User: The target is a lipoate--protein ligase from the TACK group.

Target sequence: MGRCLIRREKEVDVIVEVDSGVIKRVLIGGDFFAFPEGRIDELQFRLIGAHVEEVRRIAESVLRNCEIVGVEKSDIIEALEKASSDN

Starting nanobody, numbered sequentially: EVQLVESGGGLVQAGGSLRLFCAASGFTISSYAVAWLRQAPGKRREWVALILKNGIIFYADSVKDRFTISRDNAKNTVSLQMNSLKPEDTAIYFCARSSQYGPPLWGQGTQVTVSS

Predicted complex (target, then binder):
Amino acid sequence: MGRCLIRREKEVDVIVEVDSGVIKRVLIGGDFFAFPEGRIDELQFRLIGAHVEEVRRIAESVLRNCEIVGVEKSDIIEALEKASSDN
Amino acid sequence: EVQLVESGGGLVQAGGSLRLFCAASGFTISSYAVAWLRQAPGKRREWVALILKNGIIFYADSVKDRFTISRDNAKNTVSLQMNSLKPEDTAIYFCARSSQYGPPLWGQGTQVTVSS
Repeated sequence: MGRCLIRREKEVDVIVEVDSGVIKRVLIGGDFFAFPEGRIDELQFRLIGAHVEEVRRIAESVLRNCEIVGVEKSDIIEALEKASSDN
Repeated sequence: EVQLVESGGGLVQAGGSLRLFCAASGFTISSYAVAWLRQAPGKRREWVALILKNGIIFYADSVKDRFTISRDNAKNTVSLQMNSLKPEDTAIYFCARSSQYGPPLWGQGTQVTVSS
């Protein structure tokens, strides 16, 4: 059973489960829309199995050509980093 | 079962107006950000208007000042008033809710055809 951390940054809501520095489960939600559709799903998929130190790099790559409305890309990345790490 | 159903599409002359409706069943529409998107034949789907859970509204530049999105919580609907329609607005219009820990939910779409 992995470690479960829940983090909210502005209108971004994330749940991250980590085991020995490796992401086992990630859910990203909030009061925003991402275009084209499916980019948040792709990010969630790409993060499973990644090491917590890779979170920023992966998120920046997946979101590079994505339009986010309601929050900033940095809000999503920061929420993921905080939820993936200790306090 | 959770679904969105679009309605209100049709044929209209350039300069005319149409109002589209997006009806939610199986969930409370105000608990999600909701967007209107459109897809013209052979083109990629593009967003045109959206309303966040907190009520903040955004428009694409191409429809700003012509389209108005609104939400009616009592009827569990989101609507799109489209004024000063142009042939370029011809498309299938979809409503979608934001994902909450999963993929977004889509309607089947409603056709809007603007003739010159």

Every structure and binding outcome discussed here is computed rather than measured.

Is a variant with binder leucine 50 to lysine, serine 98 to glycine and proline 104 to glycine predicted to retain less affinity than the starting design?

Model: Yes, it is predicted to retain far less. Originally, Leu50 rests against target Phe35 and Val69, Ser98 meets target Phe33, and Pro104 has no steady partner. The variant cannot be placed reliably. Burying a charged lysine among hydrophobic residues may be costly, but the glycines could also loosen CDR3.

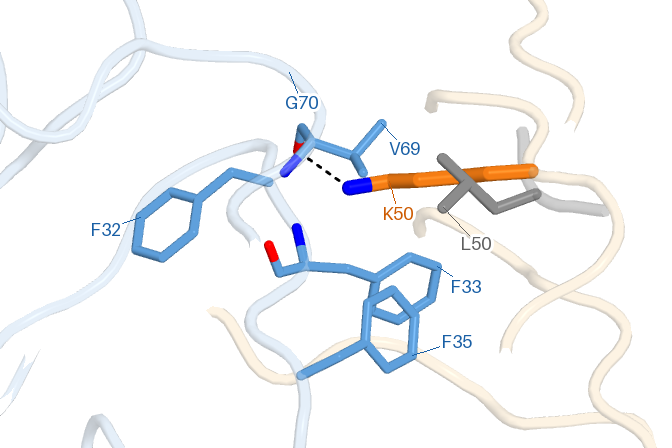
Leucine 50 to lysine near target Phe35 and Val69, with the old side chain gray, the new one orange and target residues blue. These views use one predicted model apiece and draw its polar contacts as dashes; a bond that most other predictions lack is treated as absent in the text.

User: Does the phenylalanine 58 to tryptophan variant still hold on as well in the prediction?

Model: No, its predicted hold is far weaker. Phe58, in CDR2, lies against target Val69 and Gly70, and tryptophan yields no dependable arrangement. The larger ring probably fits this spot poorly.

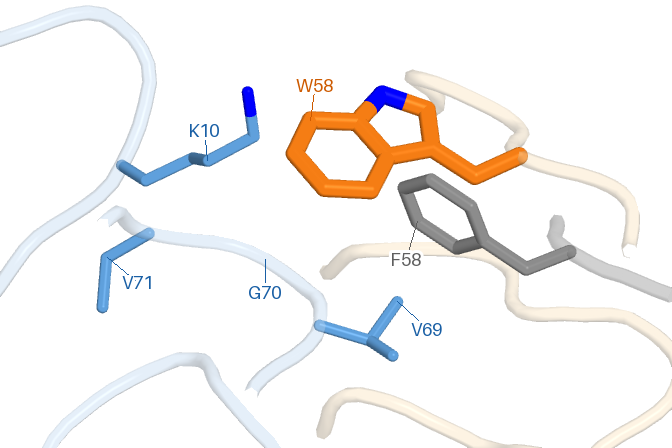
Phenylalanine 58 to tryptophan beside target Val69 and Gly70.

User: What's leucine 50 to isoleucine likely to do to binding?

Model: Likely enhance it. This CDR2 residue keeps target Phe35 and Val69 and now also reaches target Phe33, so branching nearer the backbone seems to suit the hydrophobic patch. Binder Gln100 also gains packing and a backbone hydrogen bond with target Phe32, and binder Tyr101 meets target Gly29. This becomes the best design so far, and Ile50 carries forward.

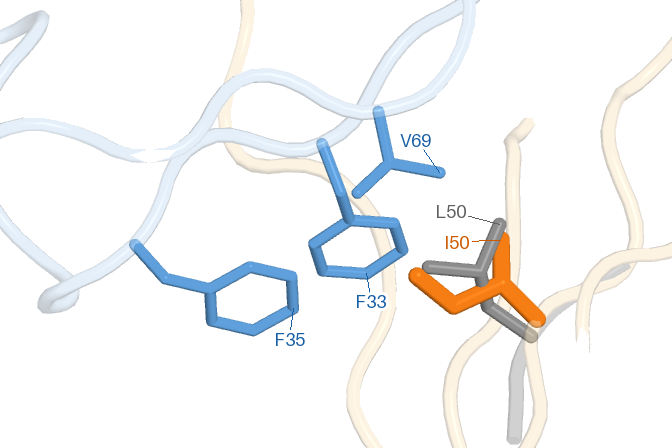
Leucine 50 to isoleucine among target Phe33, Phe35 and Val69.

User: Is predicted binding better after alanine 33 to tyrosine, or not?

Model: Not. It's predicted to be far worse. Binder Ala33, in CDR1, sits against target Phe33, and with tyrosine no convincing complex emerges. A space suited to a methyl group probably cannot take a ring.

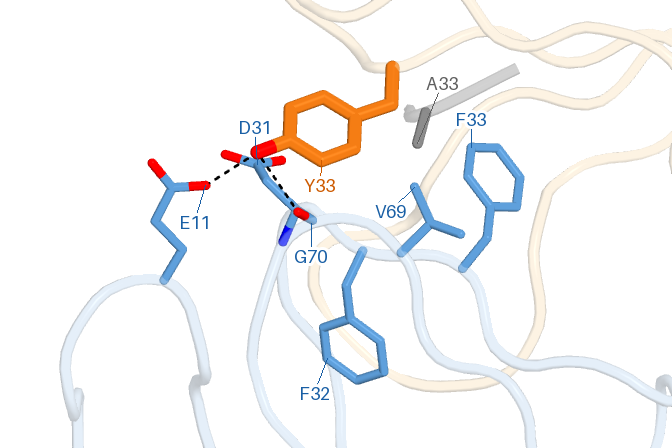
Alanine 33 to tyrosine near target Phe32 and Phe33.

User: Indicate whether combining valine 34 to threonine, glutamine 100 to tyrosine and proline 104 to aspartate raises, lowers or preserves modelled binding.

Model: It lowers modelled binding greatly. In CDR3, Tyr100 trades glutamine's contacts with target Phe32 for hydrogen bonds to target Asp13 and the Gly30 backbone. Asp104 loses proline's contact with target Glu37, perhaps through charge repulsion, while binder residue 34 only grazes target Phe33 either way. The new bonds evidently do not compensate, though no single substitution can be blamed.

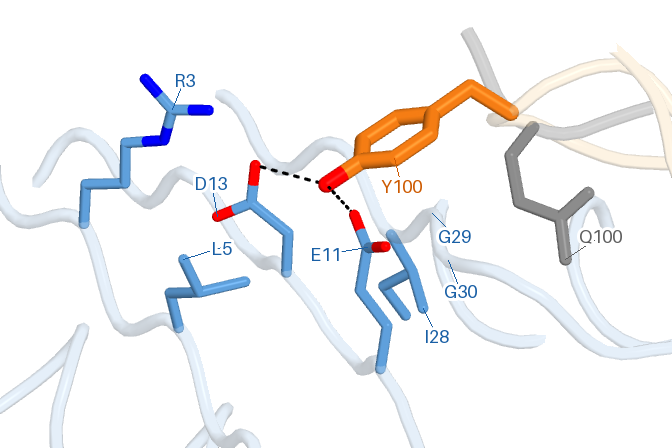
Glutamine 100 to tyrosine near target Asp13, Gly29 and Gly30.

User: Is alanine 35 to tyrosine expected to improve binding?

Model: No, it is expected to make binding much worse. This CDR1 position still touches target Phe33, but binder Ala33, Trp47 and Ile50 lose target Phe33, Val69 and Phe35, respectively. The bulky ring appears to prop its neighbours away from the patch.

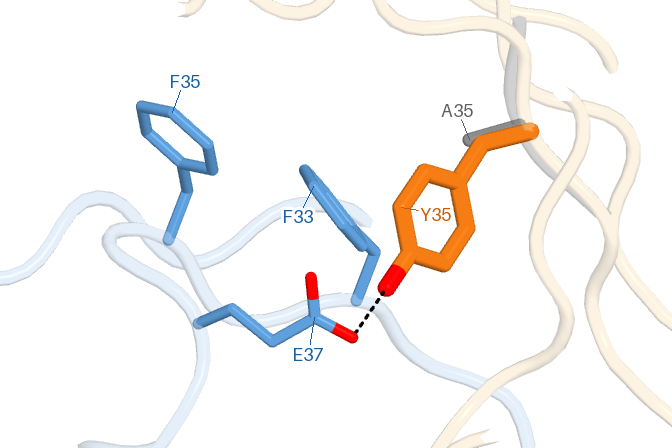
Alanine 35 to tyrosine beside target Phe33, Phe35 and Glu37.

User: Does the tyrosine 101 to arginine variant retain less predicted affinity than the best design so far?

Model: No, its predicted affinity is about the same. This CDR3 residue exchanges target Gly29 for Leu27, and binder Gln100 lets go of target Phe32. Those loop contacts seem replaceable. With no clear gain, Tyr101 stays.

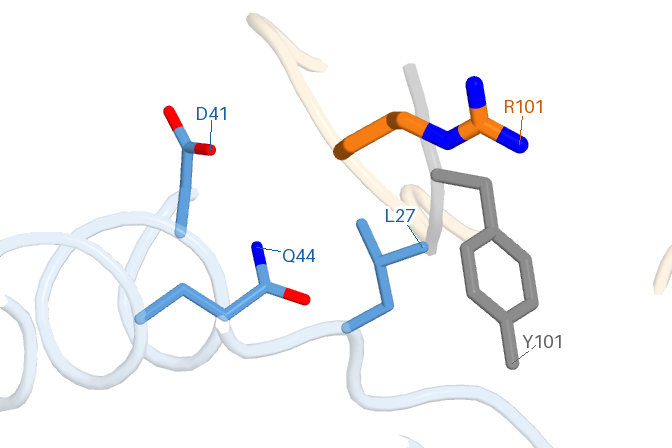
Tyrosine 101 to arginine near target Leu27, Asp41 and Gln44, with the old binder laid onto the new pose.

User: Is the alanine 33 to isoleucine variant modelled to hold on as well as before?

Model: No, it is modelled to hold on far less well. Where alanine fits against target Phe33, isoleucine leaves the binder without a trustworthy placement. Since isoleucine is hydrophobic too, size is the likelier problem.

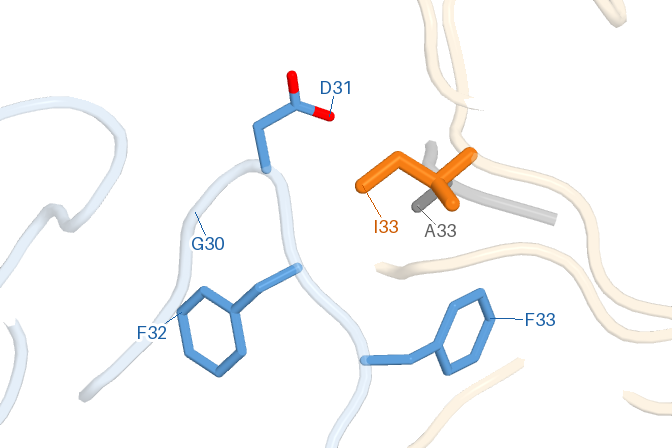
Alanine 33 to isoleucine near target Asp31, Phe32 and Phe33.

User: What's alanine 33 to leucine likely to do to binding?

Model: Likely diminish it sharply. Leucine touches target Phe32 as well as Phe33. However, binder Ile50 loses target Phe35, binder Ser98 loses target Phe33, and binder Gln100 loses its hydrogen bond to target Phe32. Extra bulk here apparently disturbs the surrounding fit.

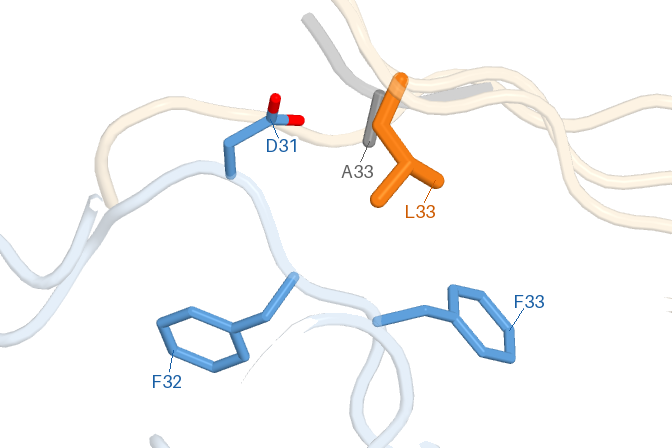
Alanine 33 to leucine beside target Phe32 and Phe33.

User: Is computed binding better after alanine 33 to phenylalanine, alanine 35 to tryptophan and tyrosine 101 to asparagine, or not?

Model: Not. Computed binding is far worse. Beforehand, both alanines touch target Phe33 and Tyr101 touches target Gly29; afterwards, the arrangement is too uncertain to read. Crowding in CDR1 would agree with the single substitutions there, although Asn101 may contribute.

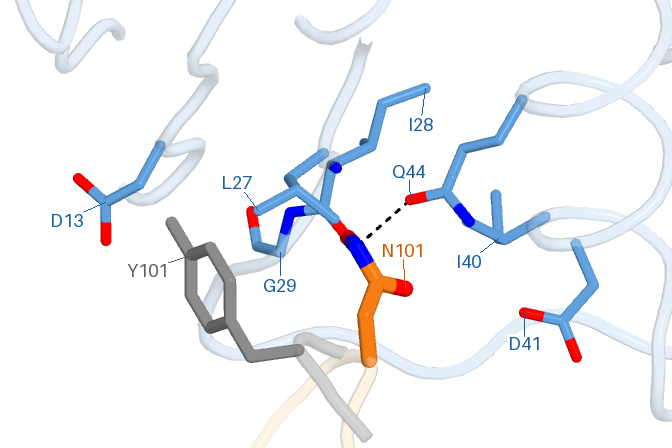
Tyrosine 101 to asparagine near target Asp13, Leu27 and Gly29.

User: Indicate whether combining asparagine 54 to aspartate, alanine 96 to proline and arginine 97 to tyrosine raises, lowers or preserves predicted binding.

Model: It raises predicted binding. Asp54, in CDR2, keeps the backbone hydrogen bond to target Asp31 and adds a salt bridge with target Arg8, which may outweigh Asp31's nearby negative charge.

Binder residues 96 and 97 only brush target Phe33 before and after, so any effect may come through CDR3's shape. Binder Arg45 gains a salt bridge with target Glu37 and binder Ser98 a hydrogen bond to the target's Phe32 backbone, while binder Tyr101 and Pro104 lose target Gly29 and Glu37, respectively. The credit cannot be divided, and all three substitutions join Ile50 in the best design so far.

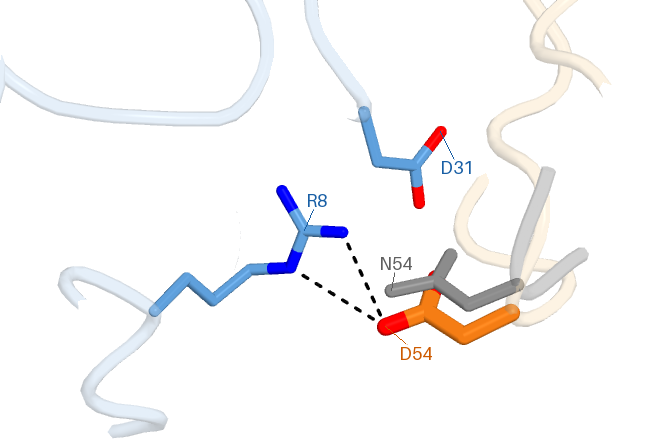
Asparagine 54 to aspartate beside target Arg8 and Asp31.

User: Are isoleucine 50 to valine, leucine 52 to phenylalanine and tyrosine 101 to serine together expected to improve binding?

Model: No, they are expected to make it much worse. Ile50 covers target Phe33, Phe35 and Val69; Leu52, also in CDR2, meets target Asp31 and Gly70; and Tyr101 now lies on target Asp13, Ile15 and Leu27. The variant has no reliable placement. The two smaller side chains may leave gaps, or phenylalanine may crowd its site.

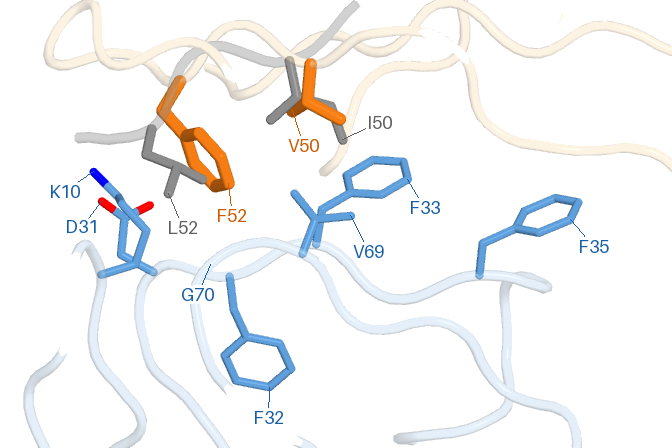
Leucine 52 to phenylalanine and isoleucine 50 to valine near target Asp31, Phe33, Phe35 and Val69.

User: Does a variant with leucine 52 to methionine, phenylalanine 58 to tryptophan and serine 98 to threonine retain less computed affinity?

Model: Yes, its computed affinity is far lower. Met52 adds target Val69, but Trp58 loses target Gly70, and Thr98 lacks serine's hydrogen bond to target Phe32. Binder Asp54 also loses its bonds to target Arg8 and Asp31. Trp58 is a suspect because it fares badly alone, though the others may share the blame.

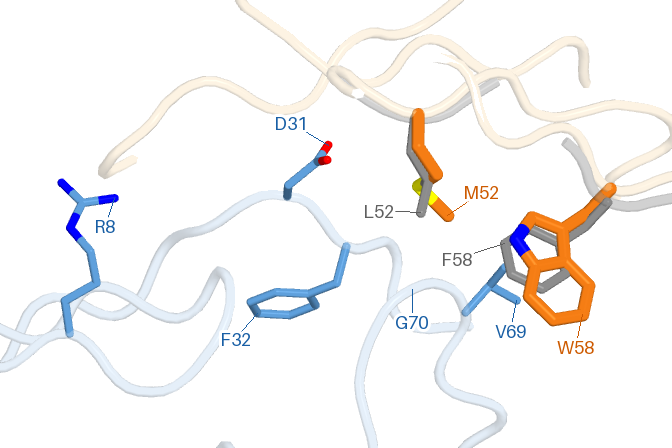
Leucine 52 to methionine and phenylalanine 58 to tryptophan near target Asp31, Val69 and Gly70.

User: With alanine 33 to valine, lysine 53 to tyrosine and tyrosine 101 to phenylalanine, is the binder predicted to hold on as well as before?

Model: No, it is predicted to hold on far less well. The binder shifts: Val33 comes off target Phe33, and Tyr53, in CDR2, loses lysine's packing and backbone hydrogen bond with target Asp31. Phe101 meets target Gly29 in place of tyrosine's partners, and the salt bridge to target Arg8 disappears. Enlarging Ala33 could again be responsible, but its effect is not isolated.

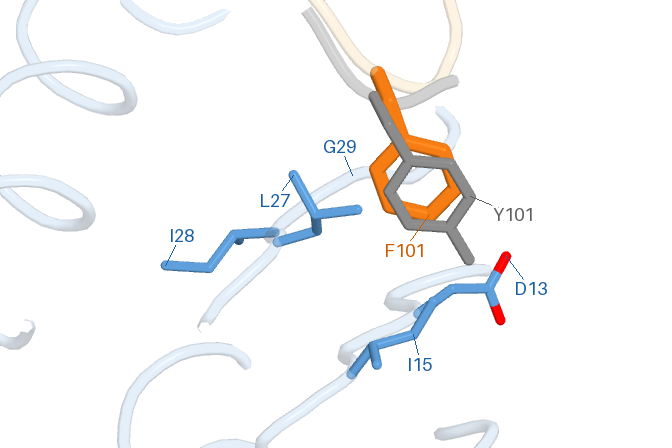
Tyrosine 101 to phenylalanine near target Asp13, Ile15, Leu27 and Gly29.

User: What are isoleucine 50 to tryptophan, aspartate 54 to glutamate and tyrosine 101 to methionine likely to do to binding?

Model: Likely diminish it greatly. They alter the residues facing the target's hydrophobic patch, its Arg8 and its Ile15 region, and no credible complex results. Glutamate keeps the charge, so an oversized tryptophan is a tempting explanation, but there are no new contacts to confirm it.

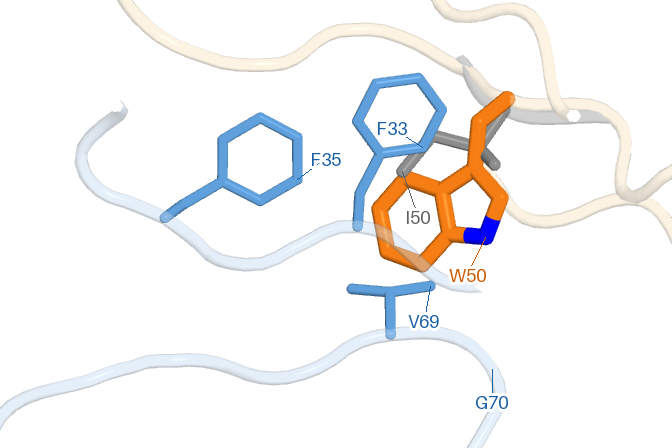
Isoleucine 50 to tryptophan near target Phe33, Phe35 and Val69, with the variant laid onto the earlier design's pose.

User: Is modelled binding better after valine 34 to leucine, leucine 52 to glutamine and phenylalanine 58 to lysine, or not?

Model: Not. Modelled binding is far worse. Leu52 and Phe58 together cover target Val69 and Gly70, and the variant's position is uncertain. Polar replacements probably suit that surface poorly. Val34 hardly reaches target Phe33, though leucine there could disturb the nanobody's own packing.

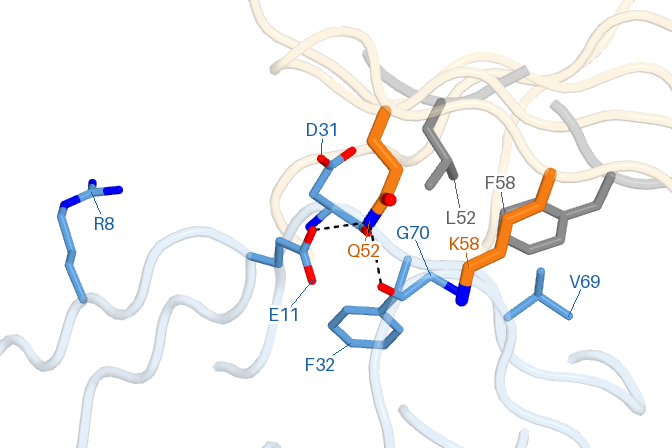
Leucine 52 to glutamine and phenylalanine 58 to lysine near target Asp31, Val69 and Gly70.

User: Which design is best overall?

Model: The one carrying leucine 50 to isoleucine, asparagine 54 to aspartate, alanine 96 to proline and arginine 97 to tyrosine. It is predicted to bind far better than the start, with moderate confidence in its interface.

Final sequence: EVQLVESGGGLVQAGGSLRLFCAASGFTISSYAVAWLRQAPGKRREWVAIILKDGIIFYADSVKDRFTISRDNAKNTVSLQMNSLKPEDTAIYFCPYSSQYGPPLWGQGTQVTVSS

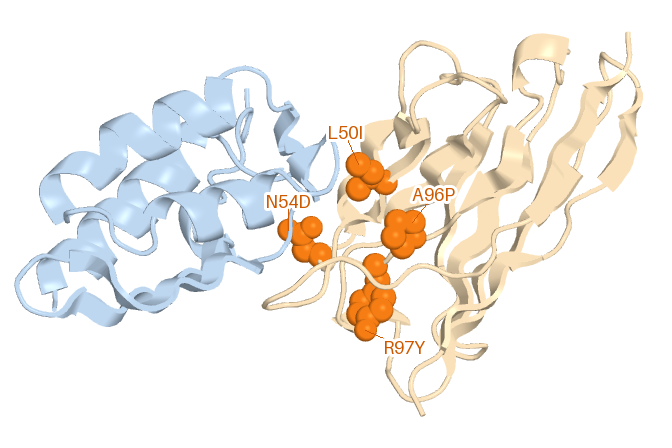
The final complex, with the target pale blue, the binder pale orange and side chains that differ from the start as orange spheres.

User: What does this target want from a binder?

Model: The predictions favor a close hydrophobic fit over target Phe33, Phe35, Val69 and Gly70. The binder supplies it with small alanines at 33 and 35, isoleucine at 50, leucine at 52 and phenylalanine at 58, supported by framework Leu37 and Trp47.

Around that patch, the favored design pairs binder Asp54 with target Arg8 and binder Arg45 with target Glu37. Hydrogen bonds link binder Trp47 to target Glu67, the CDR2 backbone to target Asp31, and binder Ser98 to target Phe32. Binder position 101 accepts tyrosine or arginine.

The predictions argue against enlarging either alanine or placing tryptophan at 58. Less certainly, since those substitutions come in groups, they also disfavor polar or oversized side chains at 50 and 52, and lysine at 58. Overall, they favor preserving the neighbours' fit over adding contacts through bulk.